Much of this site is loop, where nonpolar side chains lie among serines, threonines and negatively charged glutamates. A binder has to cover the greasy parts without leaving the polar groups buried and short of partners. The target is an immunoglobulin V-set domain-containing protein from Salmoninae, and the binder is a nanobody of 126 residues. All the structures and outcomes here come from computation, and none has been measured.

Target sequence: MYILATAVCLLGFASAQKVTNLNSCLTKEQNLRMDCEYELTALSPVPTCTYNLENNVVGSTDPAMSPDPTFKNRGTVTIMEGSTTCRLNLTGLSDDKPKNFTCTIKQKETVSKSSIVEKKLLLPCSAWSEHGSMLMMTVTSLVLLLEAKWL

Starting nanobody: EVQLQASGGGLVQAGGSLRLSCAASGRLSKVLAIAWFRQAPGKEREFVTAIKLNRNSTSYTDSVKGRFTISRDNAKNTVYLEMNSLKPEDTAVYYCATTRAGGGLDYYKESDYAYWGQGTQVTVSS

The two are predicted to dock like this:
Amino acid sequence: MYILATAVCLLGFASAQKVTNLNSCLTKEQNLRMDCEYELTALSPVPTCTYNLENNVVGSTDPAMSPDPTFKNRGTVTIMEGSTTCRLNLTGLSDDKPKNFTCTIKQKETVSKSSIVEKKLLLPCSAWSEHGSMLMMTVTSLVLLLEAKWL
Amino acid sequence: EVQLQASGGGLVQAGGSLRLSCAASGRLSKVLAIAWFRQAPGKEREFVTAIKLNRNSTSYTDSVKGRFTISRDNAKNTVYLEMNSLKPEDTAVYYCATTRAGGGLDYYKESDYAYWGQGTQVTVSS
Repeated sequence: MYILATAVCLLGFASAQKVTNLNSCLTKEQNLRMDCEYELTALSPVPTCTYNLENNVVGSTDPAMSPDPTFKNRGTVTIMEGSTTCRLNLTGLSDDKPKNFTCTIKQKETVSKSSIVEKKLLLPCSAWSEHGSMLMMTVTSLVLLLEAKWL
Repeated sequence: EVQLQASGGGLVQAGGSLRLSCAASGRLSKVLAIAWFRQAPGKEREFVTAIKLNRNSTSYTDSVKGRFTISRDNAKNTVYLEMNSLKPEDTAVYYCATTRAGGGLDYYKESDYAYWGQGTQVTVSS
């Protein structure tokens, strides 16, 4: 009984390629940055990454995937060194309407994740990563000062 | 957990060639690179070569440049080490190893490799 259940569970957790996270932020240059985190399920082929706005290609690491003319020279897509992160840098995002961006990772299989982006709701890229670290250091310093005061 | 199986070692005359295989199985999520290390008798294990899996980028230790080639199979979860112009000083146990998510950026360091295959012996006679 348990042997059959164990085998089924192991097969259900077999490695499936997926996008685990898709985040967005605003750079200092006022460009949209998106980070697409993915998992590898095979050693070959080299993965490719493509970003779409709705059905239009914004940019890709695949040279066969040409961007839609409206994004020509505006969308740069890079697989980050030393990671399984695909980054989009998109210049010229001018309106505040919600936009559905999709990150697609292709290796042996093709997997995607989408996120709605509204420019007015974007945090600076430095705020949610660096400010968190600075906040933790500041809180720690205050606790140590309070303890020293009362000793 | 990722598992690695190294094979293809053997005895060969100096100047000869061998191809080692590193077969990977199990969970490959966030594996960044596969590397070959080697350990000669009485010596510490040393870096030989590595291939980065999210791009076609390779690195080699100086003593093997031009003689060794690392590559990946187009269909299998396997990495190859083609060893040509073998020298007696290439005699060692060869290990393949891989990083896991959040590994270091210096692919030359043994400590950046979390998962190791069993070794395969390469012996080069003079």

Residues are numbered sequentially along each chain, without an antibody numbering scheme. Each mutant is built on the baseline, the best design so far, and compared with it. The first baseline is the starting nanobody, which has no reliable modelled position on the target.

## Proline at 28

Is proline in place of the binder's Leu28, in CDR1, predicted to weaken binding? Yes, it is. Neither version docks convincingly, so contacts cannot explain the difference. Proline restricts the backbone and removes an amide hydrogen, which may suit this loop poorly. Leu28 stays.

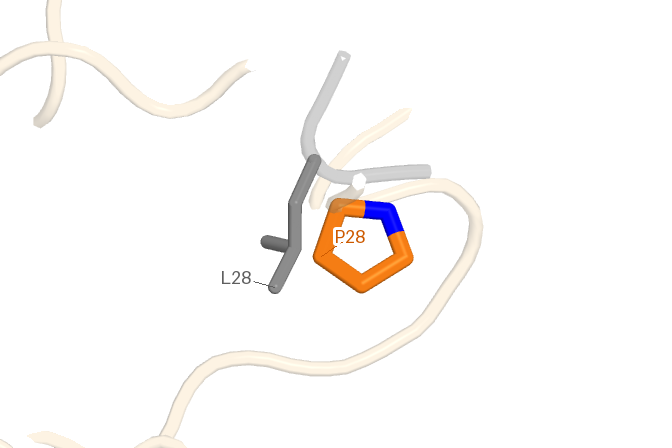
Proline in place of Leu28, with the old binder laid onto the new pose; close-ups show old side chains in gray, new ones in orange and target residues in blue, though none is near enough to draw here. Throughout, dashed lines are the polar contacts of just the one model drawn; only those that persist from model to model count as bonds in the text.

## Asparagine at 30, leucine at 54

Does a mutant with asparagine in place of Lys30, in CDR1, and leucine in place of Asn54, in CDR2, outperform the baseline? Yes, its predicted binding is far better.

The nanobody now takes up a definite pose. Leu54 rests against the target's Pro47, Ile79 and Thr84, a largely nonpolar patch that suits a hydrocarbon side chain. Asn30 makes no lasting contact. Leucine is the tempting explanation, but removing the lysine could also matter, and the pair cannot be separated here. Both mutations enter the baseline.

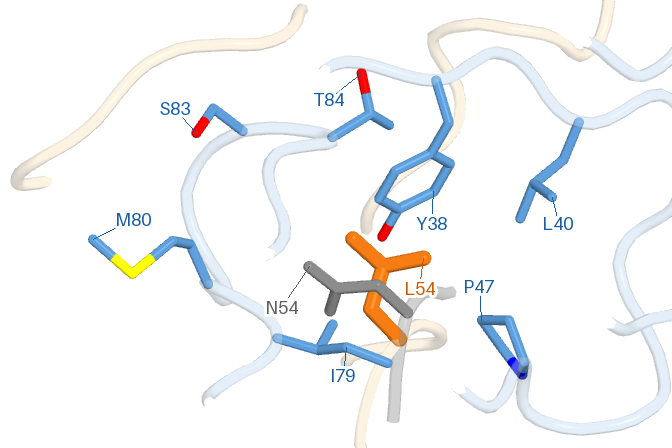
Leucine in place of Asn54, with target residues including Pro47, Ile79 and Thr84.

## Isoleucine at 28

In which direction does isoleucine in place of Leu28 shift predicted affinity? Downward.

Leucine lies against the target's Thr41, while isoleucine also reaches Ala42 and Leu43, and the binder's Leu105 picks up the target's Glu81. In CDR2, however, Arg55 leaves the target's Ile79 and Ser57 loses its hydrogen bond to Glu81. A better local fit may come at a cost elsewhere in the interface. The baseline keeps leucine.

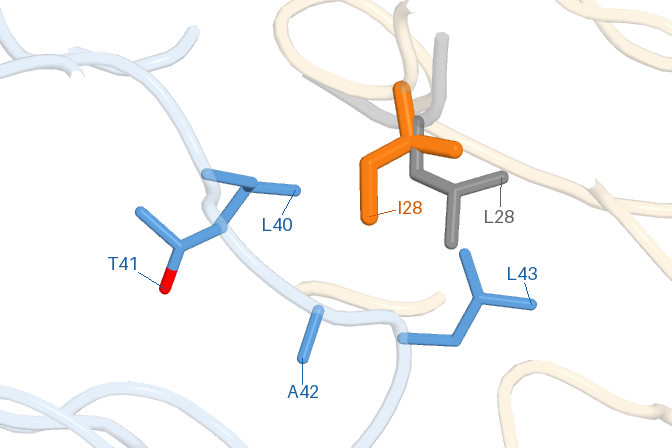
Isoleucine in place of Leu28, beside the target's Leu40, Thr41, Ala42 and Leu43.

## Glycine at 29, asparagine at 54

What would you anticipate from glycine in place of Ser29, in CDR1, together with asparagine in place of Leu54? A large decline in predicted binding.

Ser29 only grazes the target's Glu39, Leu40 and Thr84, whereas Gly29 forms a backbone hydrogen bond with Leu40. Asn54 keeps Ile79 and hydrogen-bonds to the backbone of Met80 and Ser83, but gives up Pro47 and Thr84. The binder's Arg55, Asn56 and Ser57 also lose contacts, with Ile79, Val46 and Glu81 respectively. The new hydrogen bonds probably fail to repay the lost nonpolar burial, though glycine's flexibility may share the blame. Neither mutation is kept.

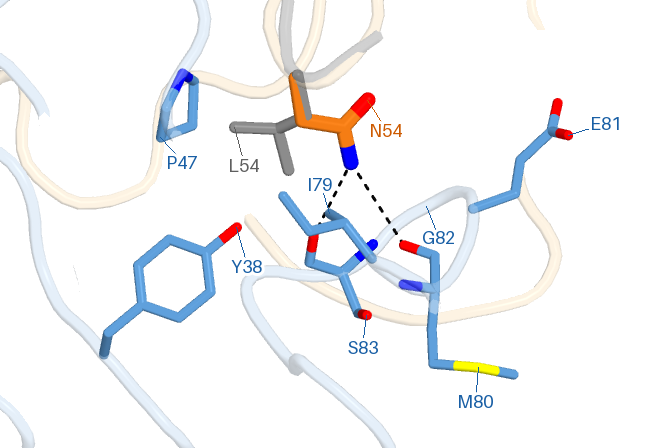
Asparagine in place of Leu54, with target residues including Pro47, Ile79, Met80 and Ser83.

## Arginine at 52

Would arginine in place of Lys52, in CDR2, be expected to raise or lower binding? Neither; it likely leaves binding unchanged.

Lysine forms a salt bridge with the target's Glu81, which arginine merely brushes despite having the same charge. Arg55's contact with Ile79 and Ser57's hydrogen bond to Glu81 also disappear. These interactions seem dispensable, perhaps because water competes well for exposed polar groups. Lys52 remains.

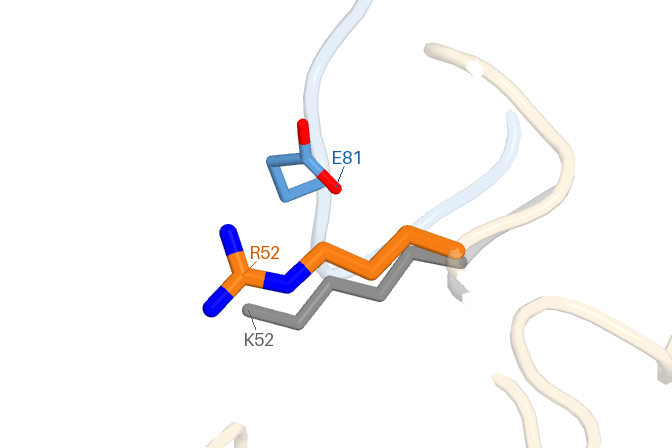
Arginine in place of Lys52, near the target's Glu81.

## Lysine at 57

Is the mutant with lysine in place of Ser57, in CDR2, predicted to bind more strongly? No, it appears to bind far more weakly.

Serine hydrogen-bonds to the target's Glu81. Lysine, although opposite in charge to glutamate, finds no stable partner. The Arg52 mutant loses the same bond at no apparent cost, so the longer side chain may itself be the trouble. The baseline is unchanged.

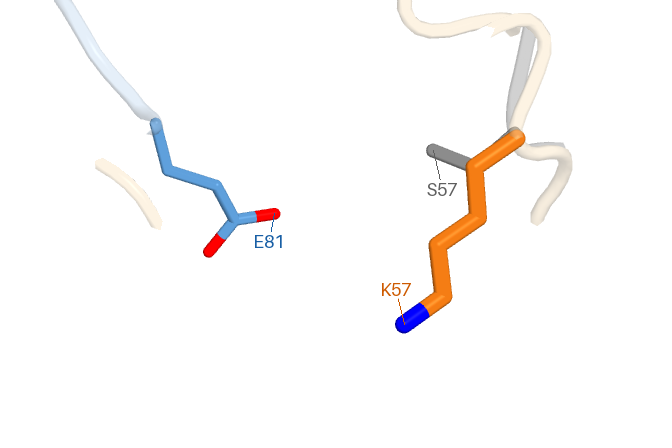
Lysine in place of Ser57, near the target's Glu81.

## Tyrosine at 57

Does tyrosine in place of Ser57 weaken binding in the model? Yes, by a wide margin.

Tyrosine retains a hydroxyl but carries it much farther out, and it neither bonds to the target's Glu81 nor settles against anything else. The binder's Arg55 stops packing against Glu81, while its Ala101 gains the target's Ser83. Since lysine and tyrosine differ in chemistry but both exceed serine in size, this position plausibly needs a small residue. Serine is retained.

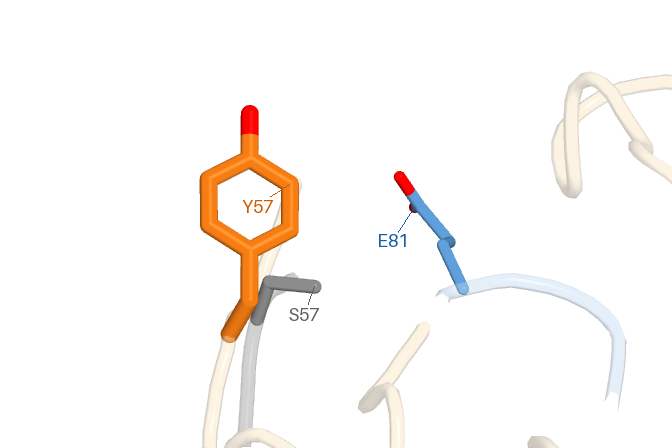
Tyrosine in place of Ser57, near the target's Glu81.

## Asparagine at 103

Does the mutant with asparagine in place of Gly103, in CDR3, outperform the baseline? No, the two are predicted to perform alike.

Glycine only skims the target's Gly82, and asparagine has no persistent contact. The position seems to lie at the rim, where a polar side chain can stay in water. The mutation is not adopted.

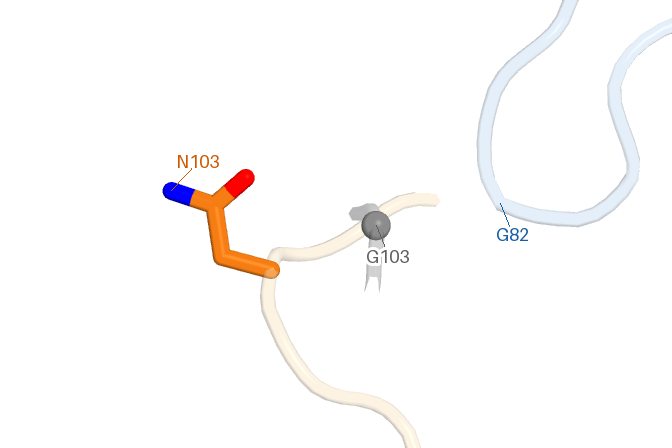
Asparagine in place of Gly103, near the target's Gly82.

## Lysine at 29, methionine at 32

Which way does affinity move with lysine in place of Ser29 and methionine in place of Leu32, both in CDR1? Neither way; the prediction is about the same.

Lys29 turns serine's glancing contact into packing and a salt bridge with the target's Glu39. Met32 covers the target's Gly82 and Ser83, as leucine does, and extends to Thr84. The added contacts bring no net benefit, perhaps because pairing charges means stripping water from them, or because the mutations offset each other. Both are set aside.

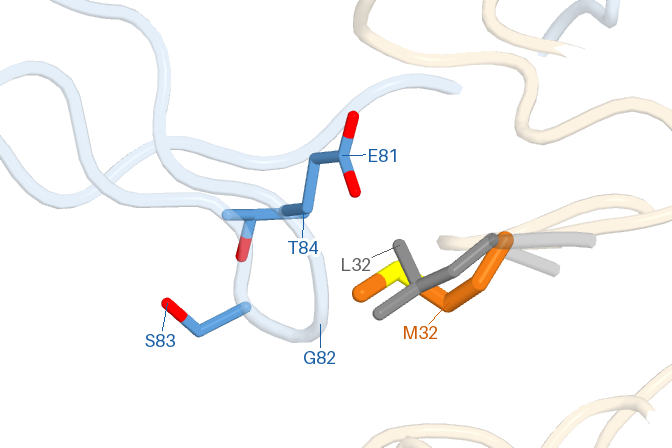
Methionine in place of Leu32, beside the target's Glu81, Gly82, Ser83 and Thr84.

## Aspartate at 28, threonine at 29

If you tried aspartate in place of Leu28 and threonine in place of Ser29, what would you anticipate? A steep decline in predicted binding.

The mutant has no trustworthy pose to compare with the baseline's, in which Leu28 leans on the target's Thr41 and Ser29 lightly touches the residues around it. Aspartate replaces a nonpolar group with a negative charge not far from the target's Glu39, making it the likelier culprit, though it is not tested alone. The baseline stands.

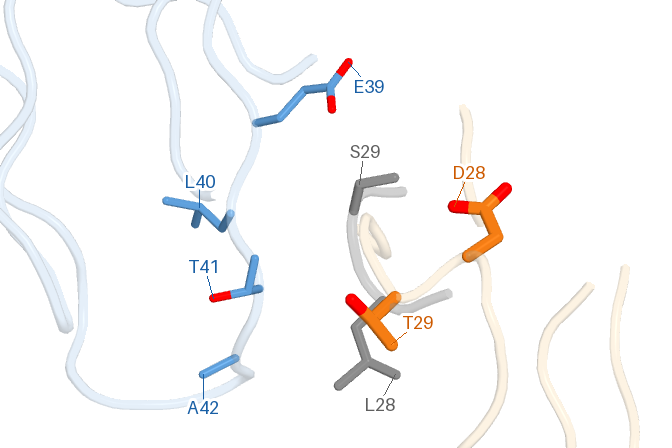
Aspartate in place of Leu28 and threonine in place of Ser29, laid onto the baseline's pose beside the target's Glu39, Leu40, Thr41 and Ala42.

## Glutamine at 32, valine at 57

Would glutamine in place of Leu32, with valine in place of Ser57, be expected to raise or lower binding? Lower it, most likely by a great deal.

Again the model cannot place the binder with confidence. Glutamine puts a polar amide where leucine covers the target's Gly82 and Ser83, and valine is bulkier than serine and lacks its hydroxyl for Glu81. Either could be responsible, and neither is carried forward.

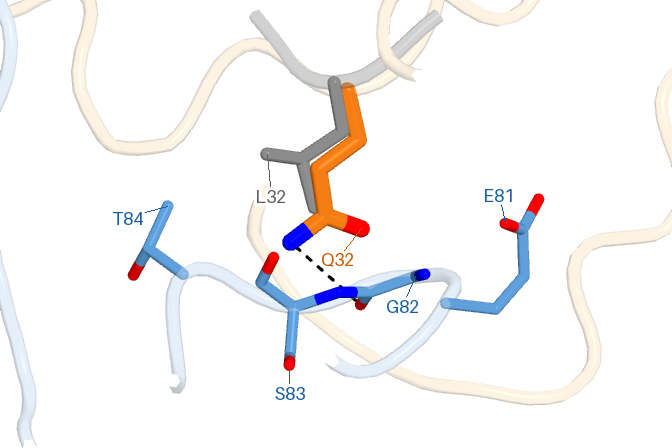
Glutamine in place of Leu32, with the target's Glu81, Gly82, Ser83 and Thr84.

## Threonine at 29, lysine at 103

Is the mutant with threonine in place of Ser29 and lysine in place of Gly103 predicted to bind more strongly? No, it appears comparable.

Thr29 sits more firmly against the target's Glu39 than serine does, and Lys103, like glycine, hardly meets Gly82. Ser57's hydrogen bond to Glu81 lapses, again without an evident penalty. Threonine's acceptability here adds to the suspicion that aspartate harms the earlier pair. The baseline takes neither mutation.

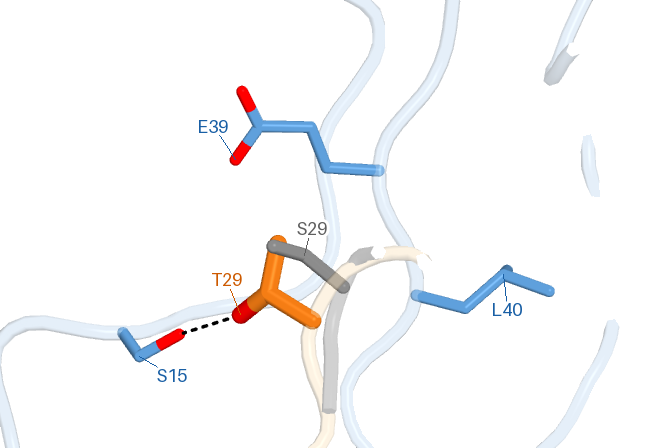
Threonine in place of Ser29, near the target's Ser15, Glu39 and Leu40.

## Leucine at 29

Is leucine in place of Ser29 expected to weaken binding? No, it is predicted to strengthen it.

Leucine packs against the target's Glu39, whose side chain has a hydrocarbon stretch beneath its charge. The binder's neighboring Asn30 now hydrogen-bonds to the backbone of the target's Leu40, through both main chain and side chain, and rests on Thr84. In exchange, Lys52 loses its salt bridge to Glu81, Leu54 leaves Thr84 and Arg55 leaves Ile79. Lysine and threonine also reach Glu39 in mutants that gain nothing, so the benefit may come from how leucine seats the loop. Leu29 joins the baseline.

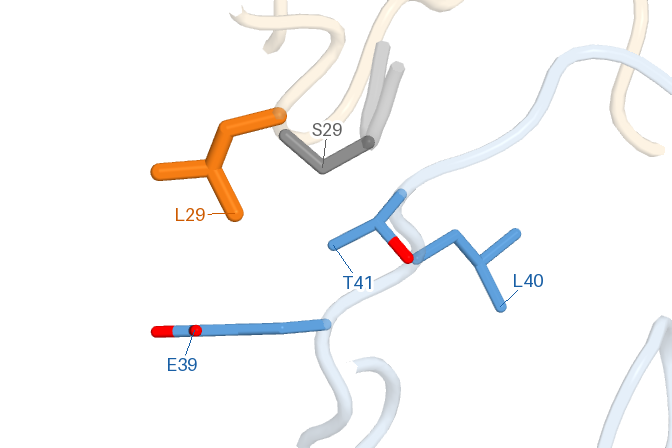
Leucine in place of Ser29, beside the target's Glu39, Leu40 and Thr41.

## Glutamine at 108

Does the mutant with glutamine in place of the binder's Tyr108, in CDR3, outperform the baseline? No, their modelled binding is much the same. Neither side chain stays in touch with the target, so the aromatic ring seems to contribute little to the interface. Tyrosine stays.

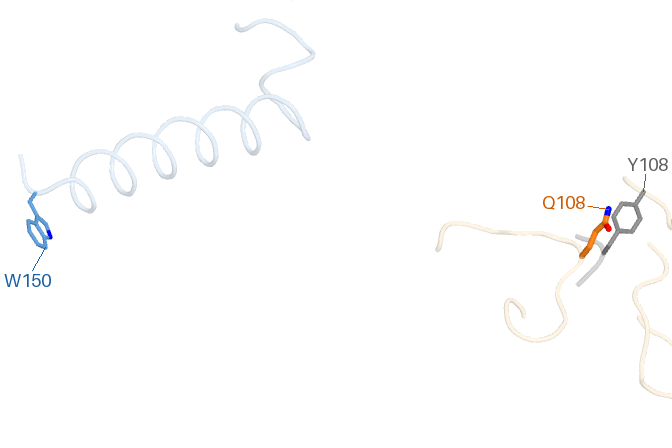
Glutamine in place of Tyr108, with the target's Trp150.

## Isoleucine at 28, beside Leu29

With Leu29 now present, in which direction does isoleucine in place of Leu28 shift predicted affinity? Upward.

In this baseline, Leu28 only brushes the target's Leu40, Thr41 and Ala42. Isoleucine packs properly against Thr41 and Ala42, and the binder's Leu32 gains contact with the target's Ser83. This same mutation is unfavorable beside Ser29, where CDR2 contacts are lost; here none is. Leu29 has probably repositioned the loop so that a side chain branching close to the backbone fits. Ile28 is kept.

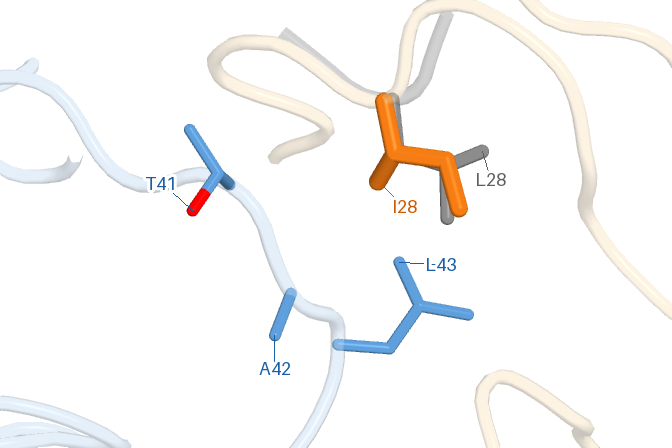
Isoleucine in place of Leu28, beside the target's Thr41, Ala42 and Leu43.

## What the target asks of a binder

The best design overall carries Ile28, Leu29, Asn30 and Leu54. It has a confidently modelled interface and far better predicted binding than the starting nanobody.

Final nanobody: EVQLQASGGGLVQAGGSLRLSCAASGRILNVLAIAWFRQAPGKEREFVTAIKLLRNSTSYTDSVKGRFTISRDNAKNTVYLEMNSLKPEDTAVYYCATTRAGGGLDYYKESDYAYWGQGTQVTVSS

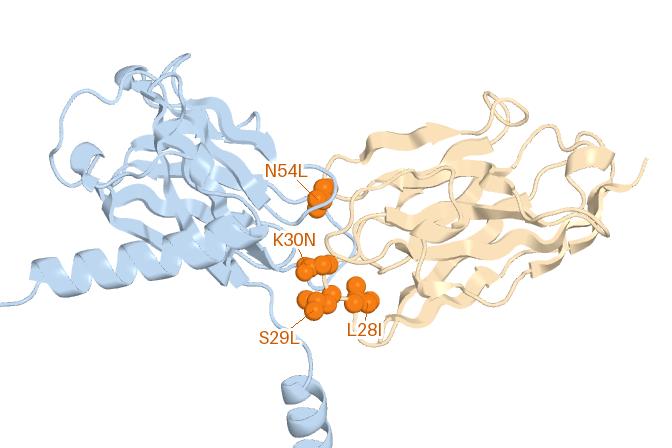
The final complex, with the target in pale blue, the binder in pale orange and the side chains that differ from the start as orange spheres.

The predictions favor a largely nonpolar CDR1 laid along the target from Glu39 to Leu43. Leucine suits binder position 29, and isoleucine suits position 28 once that leucine is present. Asn30 supplies hydrogen bonds to the target's backbone at Leu40. The binder's Val31 and Leu53 meet the target's Leu43, while Leu32 covers Gly82 and Ser83, a role methionine also appears able to fill.

In CDR2, the favored designs have leucine at 54 against the target's Pro47 and Ile79, although that mutation is never tested alone. Position 57 appears to need a small serine, even though it has no steady contact in the final model. The binder's Arg55 pairs with the target's Glu81 and bonds to the backbone of Ile79, and Asn56 rests on Val46. Framework residues Arg72, Asp73, Ala75 and Asn77 add hydrogen bonds to the target's Leu43, Ser44 and Lys108; their preferences are untested.

The predictions argue against bulky residues at 57 and proline at 28 and, less certainly because they come from paired mutations, against aspartate at 28, glycine at 29, glutamine at 32 and asparagine at 54. The changes tried at CDR3 positions 103 and 108 make little difference, and adding positive charge near the glutamates brings no predicted gain. The models favor close nonpolar packing backed by hydrogen bonds to the target's backbone.